# Fitting a nanobody to an SCP2 domain

The target is an SCP2 domain-containing protein from a Candidatus Melainabacteria bacterium. The site combines hydrophobic helical side chains with a strand and loops whose backbone offers hydrogen bonds. A binder has to cover the greasy surface without leaving those polar groups buried and unpaired. Every structure and outcome here is computed, and none is measured.

Target sequence: MPYFTNTDELYTVMDRLWTYIKSEEEICGKLLGSKLVVRFKYKDPDGVITIDGSDGQELRFHFGDCEIQPDVEMTMKSDVAHNFWLGKEPPAVALLQGRIVSKGPVHKALALLPVIKPTFKIYPSIYEENSSKSA

Starting nanobody: QVQLQESGGGLVQAGGSLRLSCAASAAIDESYLMGWYRQAPGKERAAAAAASAGGVASAADSVKGRFTISRDNAKNTVYLQMNSLKPEDTAVYYCAAVLLIDTRKKYWGQGTQVTVSS

A model of the two together, with the target as the first chain:
């Protein structure tokens, strides 16, 4: 059973998540230090979010297609992304199993896992507060 | 391009332990995620454990707490320590390497049989 009914729900949840991350100075600052542009390509429902830290000063994010070239592009089902933010999707195993497919220097994104782990405990509130699982 | 050879499989009683080894033909470094698949009879091949050179390691839920992956990059060797073995752990175990710049590029060995008797 999908955790997101449609792309609008996916974007609503992800917008609140990344807005939270951007407001957390320690987390955001470490992400900006990477200077990475990371694109997430989600399926079922489909969606694209691009997280742009390239200038090292402001974390920006875009929903849908955009002209920015990513350093790292990750493709996964939306349910896999949900389980990752719940802390229930081990990323190394997900890459090995092919639940996450990546292009570009993904080891740089993996190095950021300790930075984003504190967000795992906040994500359930973001999802439950802003998601509808029934009509 | 990377050749992998597993060893250390065999027959073991339930509750026992086994350590699998995987020798790589070329240097395994930060470019590779190293791991282990297993394929039980009648089942799809599934990832059991994986580790990056930078210390990101994880195990699948079905073996978490019982299996531990480790890497010795100087010896080009990957290990899987398997404890508290159960009959359902019976499978062919494959060492695997995934190229981190493009994770669709995967290499694996011929496999080593692990049989856990009740």
């Amino acid at each position: 059973m999908p955790y997101f009914t449609n792309t609008d729900e996916l974007y609503t949840v992800m917008d609140r998540l990344w807005t939270y991350i951007k407001s957390e100075e320690e987390i955001c600052g470490k992400l900006l230090g990477s200077k990475l542009v990371v694109r997430f390509k989600y399926k079922d429902p489909d969606g694209v979010i691009t997280i742009d830290g390239s200038d090292g000063q402001e974390l920006r994010f875009h929903f849908g297609d955009c002209e920015i070239q990513p350093d790292v592009e990750m493709t996964m089902k939306s349910d896999v992304a949900h389980n990752f933010w719940l802390g229930k999707e081990p990323p190394a195993v997900a890459l090995l199993q092919g639940r996450i497919v990546s292009k570009g220097p993904v080891h740089k994104a993996l190095a950021l896992l300790p930075v984003i782990k504190p967000t795992f405990k906040i994500y359930p509130s973001i999802y439950e507060e802003n998601s509808s699982k029934s009509a | 391009q990377v050749q992998l050879q597993e060893s250390g499989g065999g027959l073991v009683q339930a509750g026992g332990s086994l350590r699998l080894s995987c020798a790589a033909s070329a240097a395994i470094d930060e470019s590779y995620l190293m791991g282990w698949y297993r394929q039980a009879p009648g089942k799809e091949r599934a990832a059991a454990a994986a580790a990056s050179a930078g210390g990101v390691a994880s195990a699948a839920d079905s073996v978490k707490g019982r299996f531990t992956i480790s890497r010795d990059n100087a010896k080009n060797t990957v290990y899987l320590q398997m404890n508290s073995l159960k009959p359902e752990d019976t499978a062919v175990y494959y060492c695997a390497a995934v190229l981190l710049i493009d994770t669709r590029k995967k290499y694996w060995g011929q496999g080593t049989q692990v049989t856990v008797s009740s």

Residues are numbered sequentially along each chain, not by an antibody scheme. Each variant is compared with the parent, the best design so far.

## 1. Position 59

With methionine in place of Ala59 in the binder's CDR2, the predicted effect is negative. Either side chain only grazes target Pro90 and Val93. Neighboring binder Ser58 gains packing but loses its hydrogen bond to the Val93 backbone, which may explain the cost.

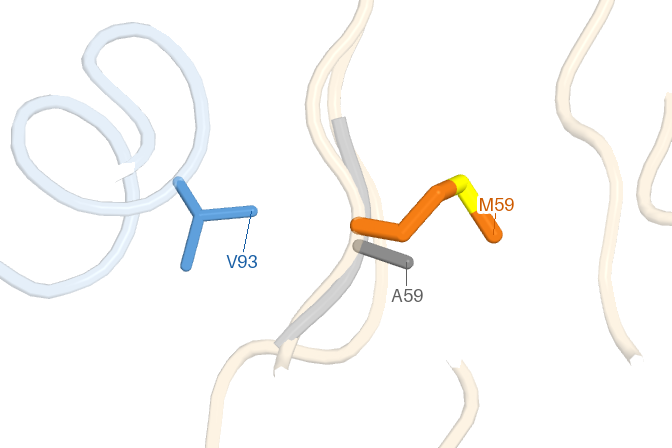
Methionine in place of Ala59 near target Val93, with the old side chain gray, the new one orange and the target blue. Each close-up shows one of several predicted models, with close polar atoms joined by dashes; the description keeps to bonds found in a majority of the models.

## 2. Positions 103 and 104

Isoleucines in place of Thr103 and Arg104 in CDR3 are predicted to be very harmful. In the parent, Thr103 hydrogen-bonds to target Ser102 through both backbone and side chain, while Arg104 lies against target Val101. The variant has no reliable binding mode. Isoleucine lacks threonine's hydroxyl, but neither substitution can be blamed separately.

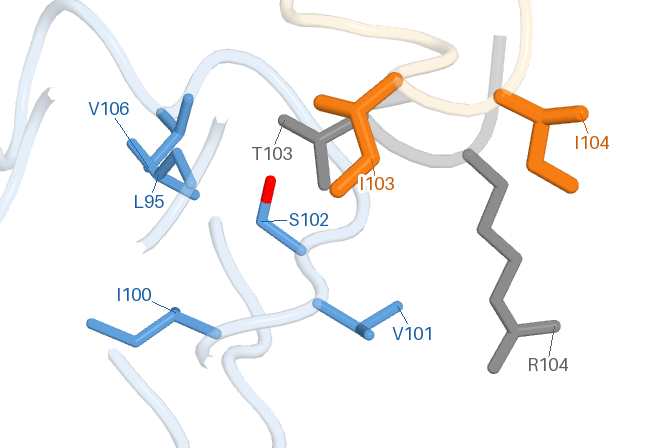
Isoleucines in place of Thr103 and Arg104, with target Leu95, Ile100, Val101, Ser102 and Val106.

## 3. Positions 35 and 103

Aspartate in place of Gly35 in CDR1, with alanine in place of Thr103, has a strongly negative predicted effect. No convincing complex emerges. Gly35 lies at the edge of target Leu96, an awkward neighbor for a charge, and alanine again removes the hydroxyl that bonds to target Ser102. Either could be responsible.

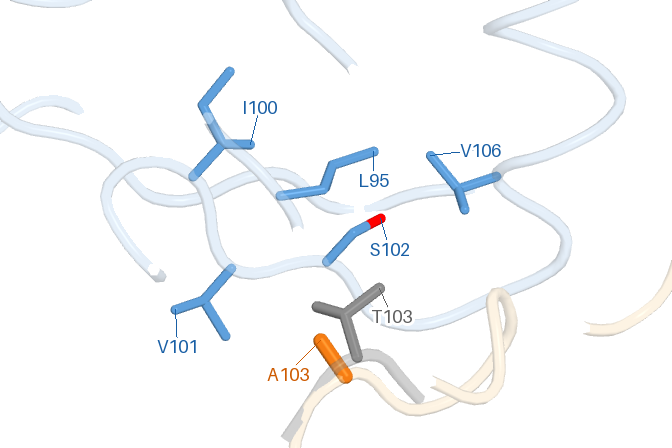
Alanine in place of Thr103, laid onto the parent's pose, with target Leu95, Ile100, Val101, Ser102 and Val106.

## 4. Position 101

Valine in place of Ile101 in CDR3 is predicted to be harmful. The backbone hydrogen bond to target Gly104 survives, but packing against Gly104 and Pro105 disappears. One carbon shorter, valine seems unable to reach across this target loop.

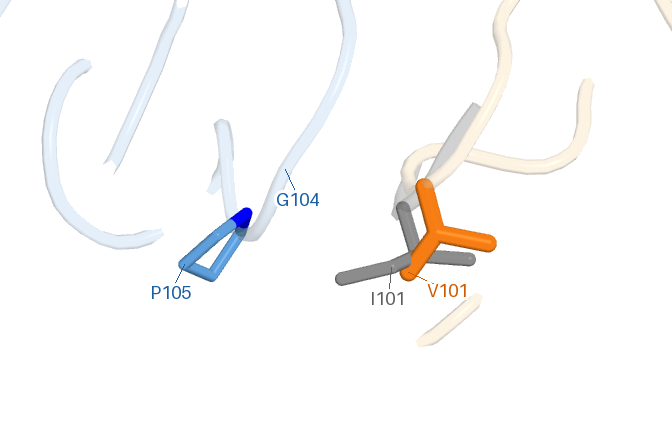
Valine in place of Ile101, with target Gly104 and Pro105.

## 5. Position 52

For aspartate in place of Ser52 in CDR2, the predicted effect is positive. Serine has no consistent target contact, and aspartate just brushes target Leu110. So faint a contact does not explain the gain. This variant becomes the parent.

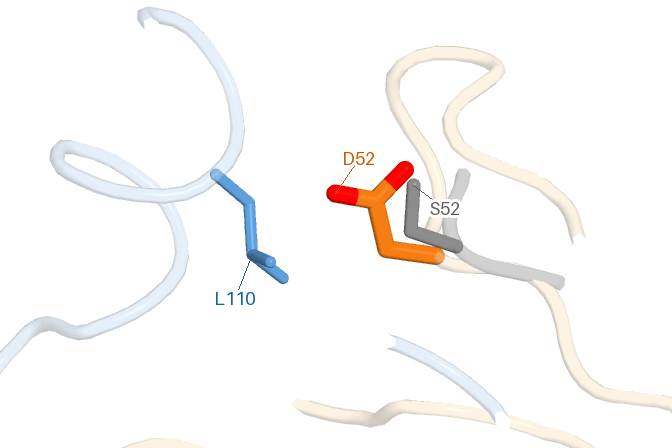
Aspartate in place of Ser52, with target Leu110.

## 6. Positions 50 and 101

Leucine in place of Ala50 in CDR2, together with valine in place of Ile101, is predicted to be very harmful. The variant cannot be placed reliably on the target. Ala50 fits against target Ala92 and Leu96, where leucine may be too bulky. Valine is already unfavorable alone, so leucine's share is uncertain.

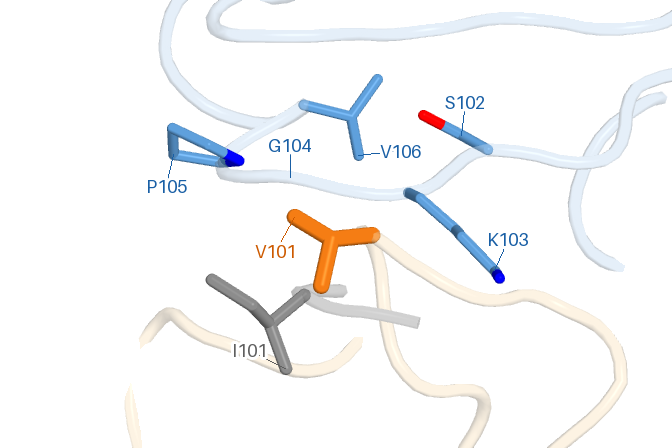
Valine in place of Ile101, laid onto the parent's pose, with target Ser102, Lys103, Gly104, Pro105 and Val106.

## 7. Positions 59 and 102

The predicted effect of methionine in place of Ala59 and leucine in place of CDR3's Asp102 is strongly negative. Both original residues are peripheral, Ala59 by target Pro90 and Val93, and Asp102 by target Ser102 and Lys103, yet the docking becomes uncertain. Removing an acid near that lysine may add to methionine's earlier cost.

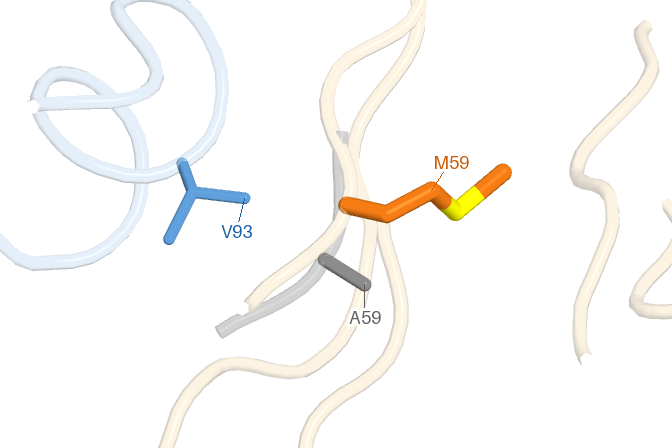
Methionine in place of Ala59, with target Val93.

## 8. Positions 30 and 101

Aspartate in place of Glu30 in CDR1 and proline in place of Ile101 are together predicted to be very harmful. No dependable complex results. Glu30 only skims target His107, whereas Ile101 bonds to the target Gly104 backbone. Proline lacks an amide hydrogen and constrains the loop, making it the likelier, though unproven, cause.

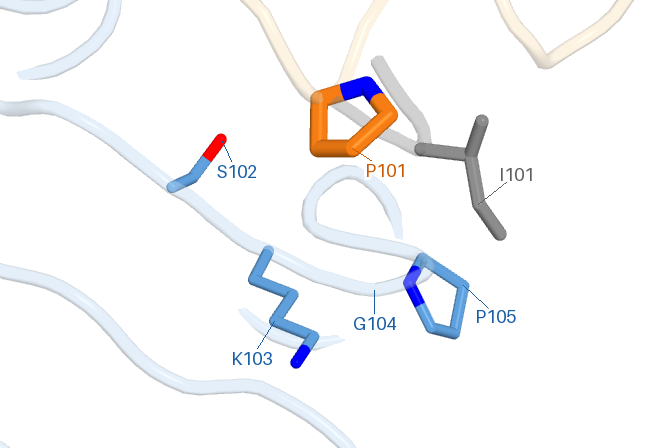
Proline in place of Ile101, with target Ser102, Lys103, Gly104 and Pro105.

## 9. Position 58

Aspartate in place of Ser58 in CDR2 is predicted to be helpful. Like serine in the parent, it rests on target Pro90 and hydrogen-bonds to the backbone of Ala92 and Val93, but it also packs against Ala92. These residues lie at the start of a helix, where exposed amide hydrogens plausibly suit a carboxylate. Binder Ala50 and Val56 also gain packing on target Val93 and Leu113, respectively. The new parent carries Asp52 and Asp58.

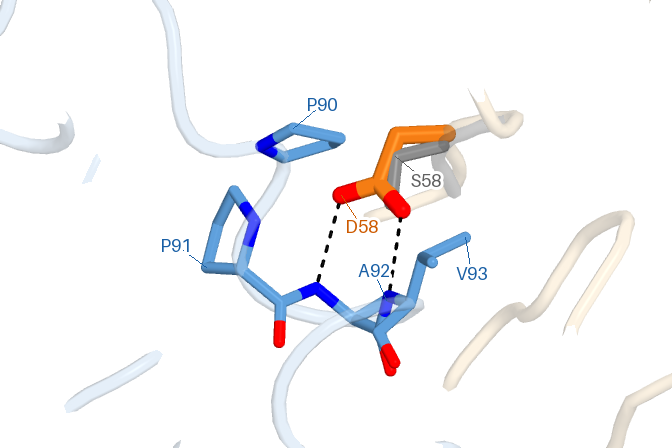
Aspartate in place of Ser58, with target Pro90, Pro91, Ala92 and Val93.

## 10. Position 51

With valine in place of Ala51 in CDR2, the predicted effect is negative. Alanine's light touch on target Ala92 is gone, and binder Val56 loses its packing on target Leu113. The branched side chain may shift the loop.

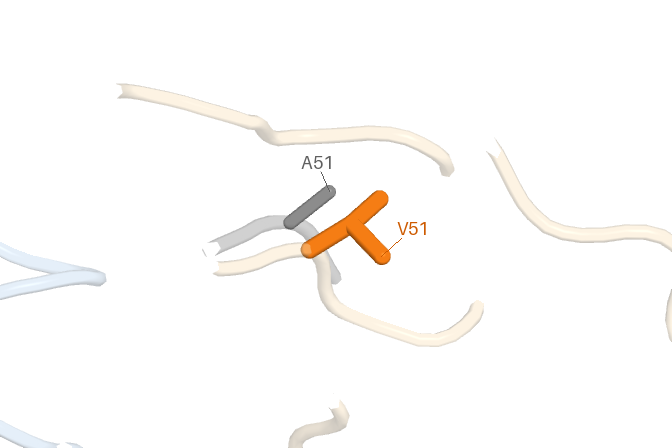
Valine in place of Ala51, with no target residue close enough to be drawn.

## 11. Positions 58 and 104

Proline in place of Asp58, with lysine in place of Arg104, has a strongly negative predicted effect. The binding mode is no longer well defined. Proline cannot reproduce aspartate's side-chain bonds to the target helix. Lysine keeps a positive charge near target Lys103 and may not match arginine's packing on target Val101. Their contributions cannot be separated.

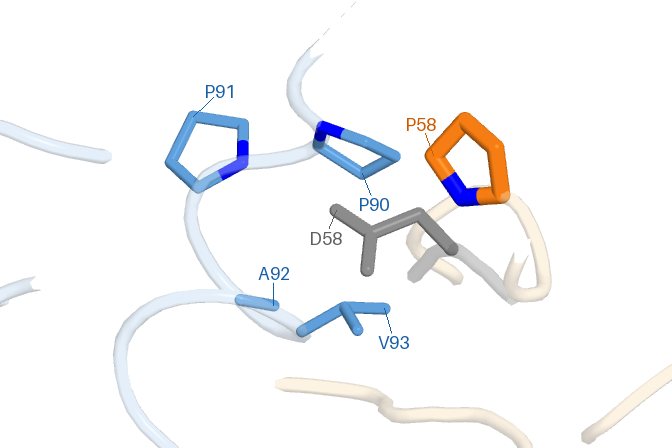
Proline in place of Asp58, with target Pro90, Pro91, Ala92 and Val93.

## 12. Position 50

Methionine in place of Ala50 is predicted to be very harmful. Alanine's methyl nestles among target Ala92, Val93 and Leu96, and with methionine no credible complex forms. This single substitution suggests a space too tight for a large side chain, consistent with the leucine variant.

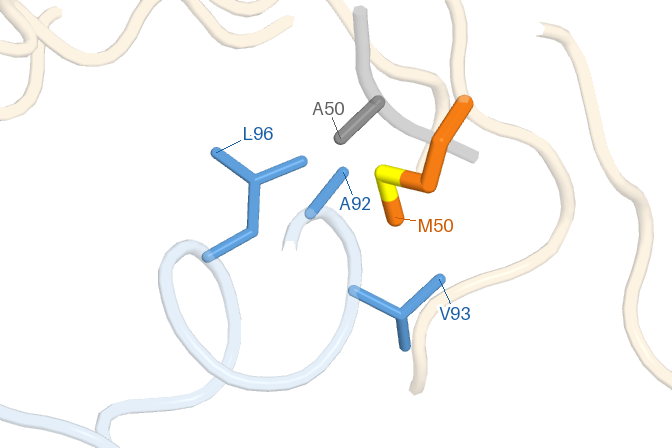
Methionine in place of Ala50, with target Ala92, Val93 and Leu96.

## 13. Position 101

Tyrosine in place of Ile101 is predicted to be harmless, with no clear gain. It keeps the backbone bond to target Gly104 and the packing on Gly104 and Pro105, and also reaches His107. There appears to be room for a ring, but the parent keeps isoleucine.

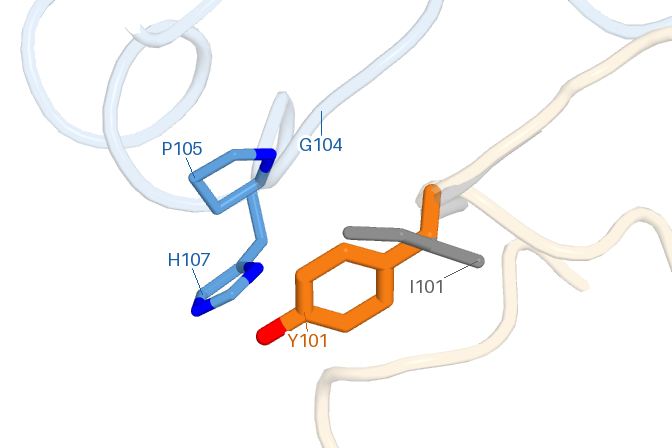
Tyrosine in place of Ile101, with target Gly104, Pro105 and His107.

## 14. Positions 99 and 101

For aspartate in place of Leu99 and methionine in place of Ile101, both in CDR3, the predicted effect is positive. Neither residue at 99 contacts the target consistently, and methionine retains isoleucine's contacts with target Gly104 and Pro105. Between them, binder Leu100 gains a backbone hydrogen bond to target Val106. The loop may settle better, though neither substitution can take the credit alone. Both pass into the parent.

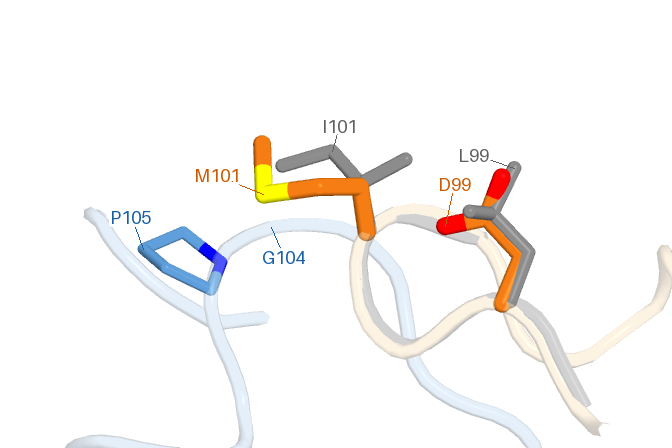
Aspartate in place of Leu99 and methionine in place of Ile101, with target Gly104 and Pro105.

## 15. Position 96

Lysine in place of the binder's Ala96, at the base of CDR3, is predicted to be very harmful. Alanine hardly reaches the target's Leu96, while lysine packs against it and hydrogen-bonds to its backbone. However, binder Ala47 loses its packing on that leucine and its backbone bond to target Gln97, and Asp58 loses its bond to target Val93. The long side chain apparently disturbs more than it adds.

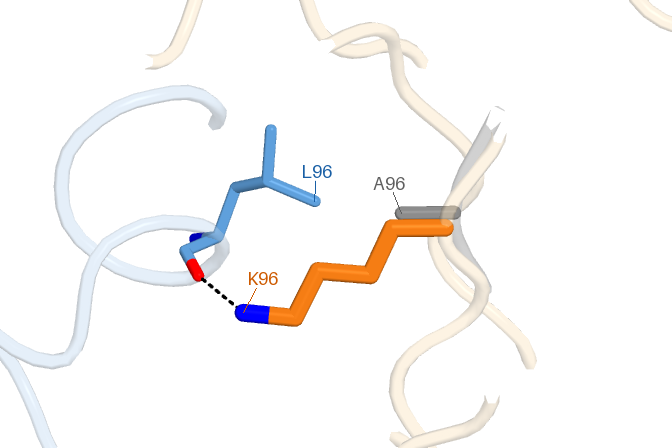
Lysine in place of the binder's Ala96, with target Leu96.

## The resulting design

Variant 14 is the best overall, carrying Asp52, Asp58, Asp99 and Met101. It is predicted to be far better than the start, with a confidently modelled interface.

Final sequence: QVQLQESGGGLVQAGGSLRLSCAASAAIDESYLMGWYRQAPGKERAAAAAADAGGVADAADSVKGRFTISRDNAKNTVYLQMNSLKPEDTAVYYCAAVDLMDTRKKYWGQGTQVTVSS

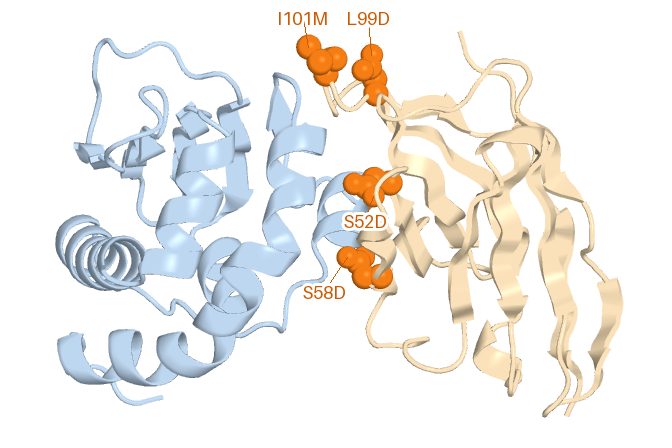
The final complex, with the target pale blue, the binder pale orange and side chains that differ from the start as orange spheres.

## What the predictions favor

Target Leu96 anchors the modelled interface. Binder Leu33, Tyr37, Ala47, Ala50 and Val98 surround it, and Tyr37 and Lys106 bond to its backbone. The predictions favor small side chains at binder positions 50 and 96, and alanine over the larger residues tried at 51 and 59. They prefer aspartate to serine at 58, at the start of the target helix, and at 52, for less obvious reasons.

In CDR3, binder Leu100, Met101 and Thr103 form backbone bonds with target Val106, Gly104 and Ser102, respectively. Position 101 suits a side chain long enough to cover target Pro105, with methionine favored alongside Asp99. Keeping Thr103's hydroxyl and avoiding proline at 58 and 101 look prudent, although those changes appear only in pairs. Above all, the predictions disfavor added bulk around target Leu96, even when it brings new contacts.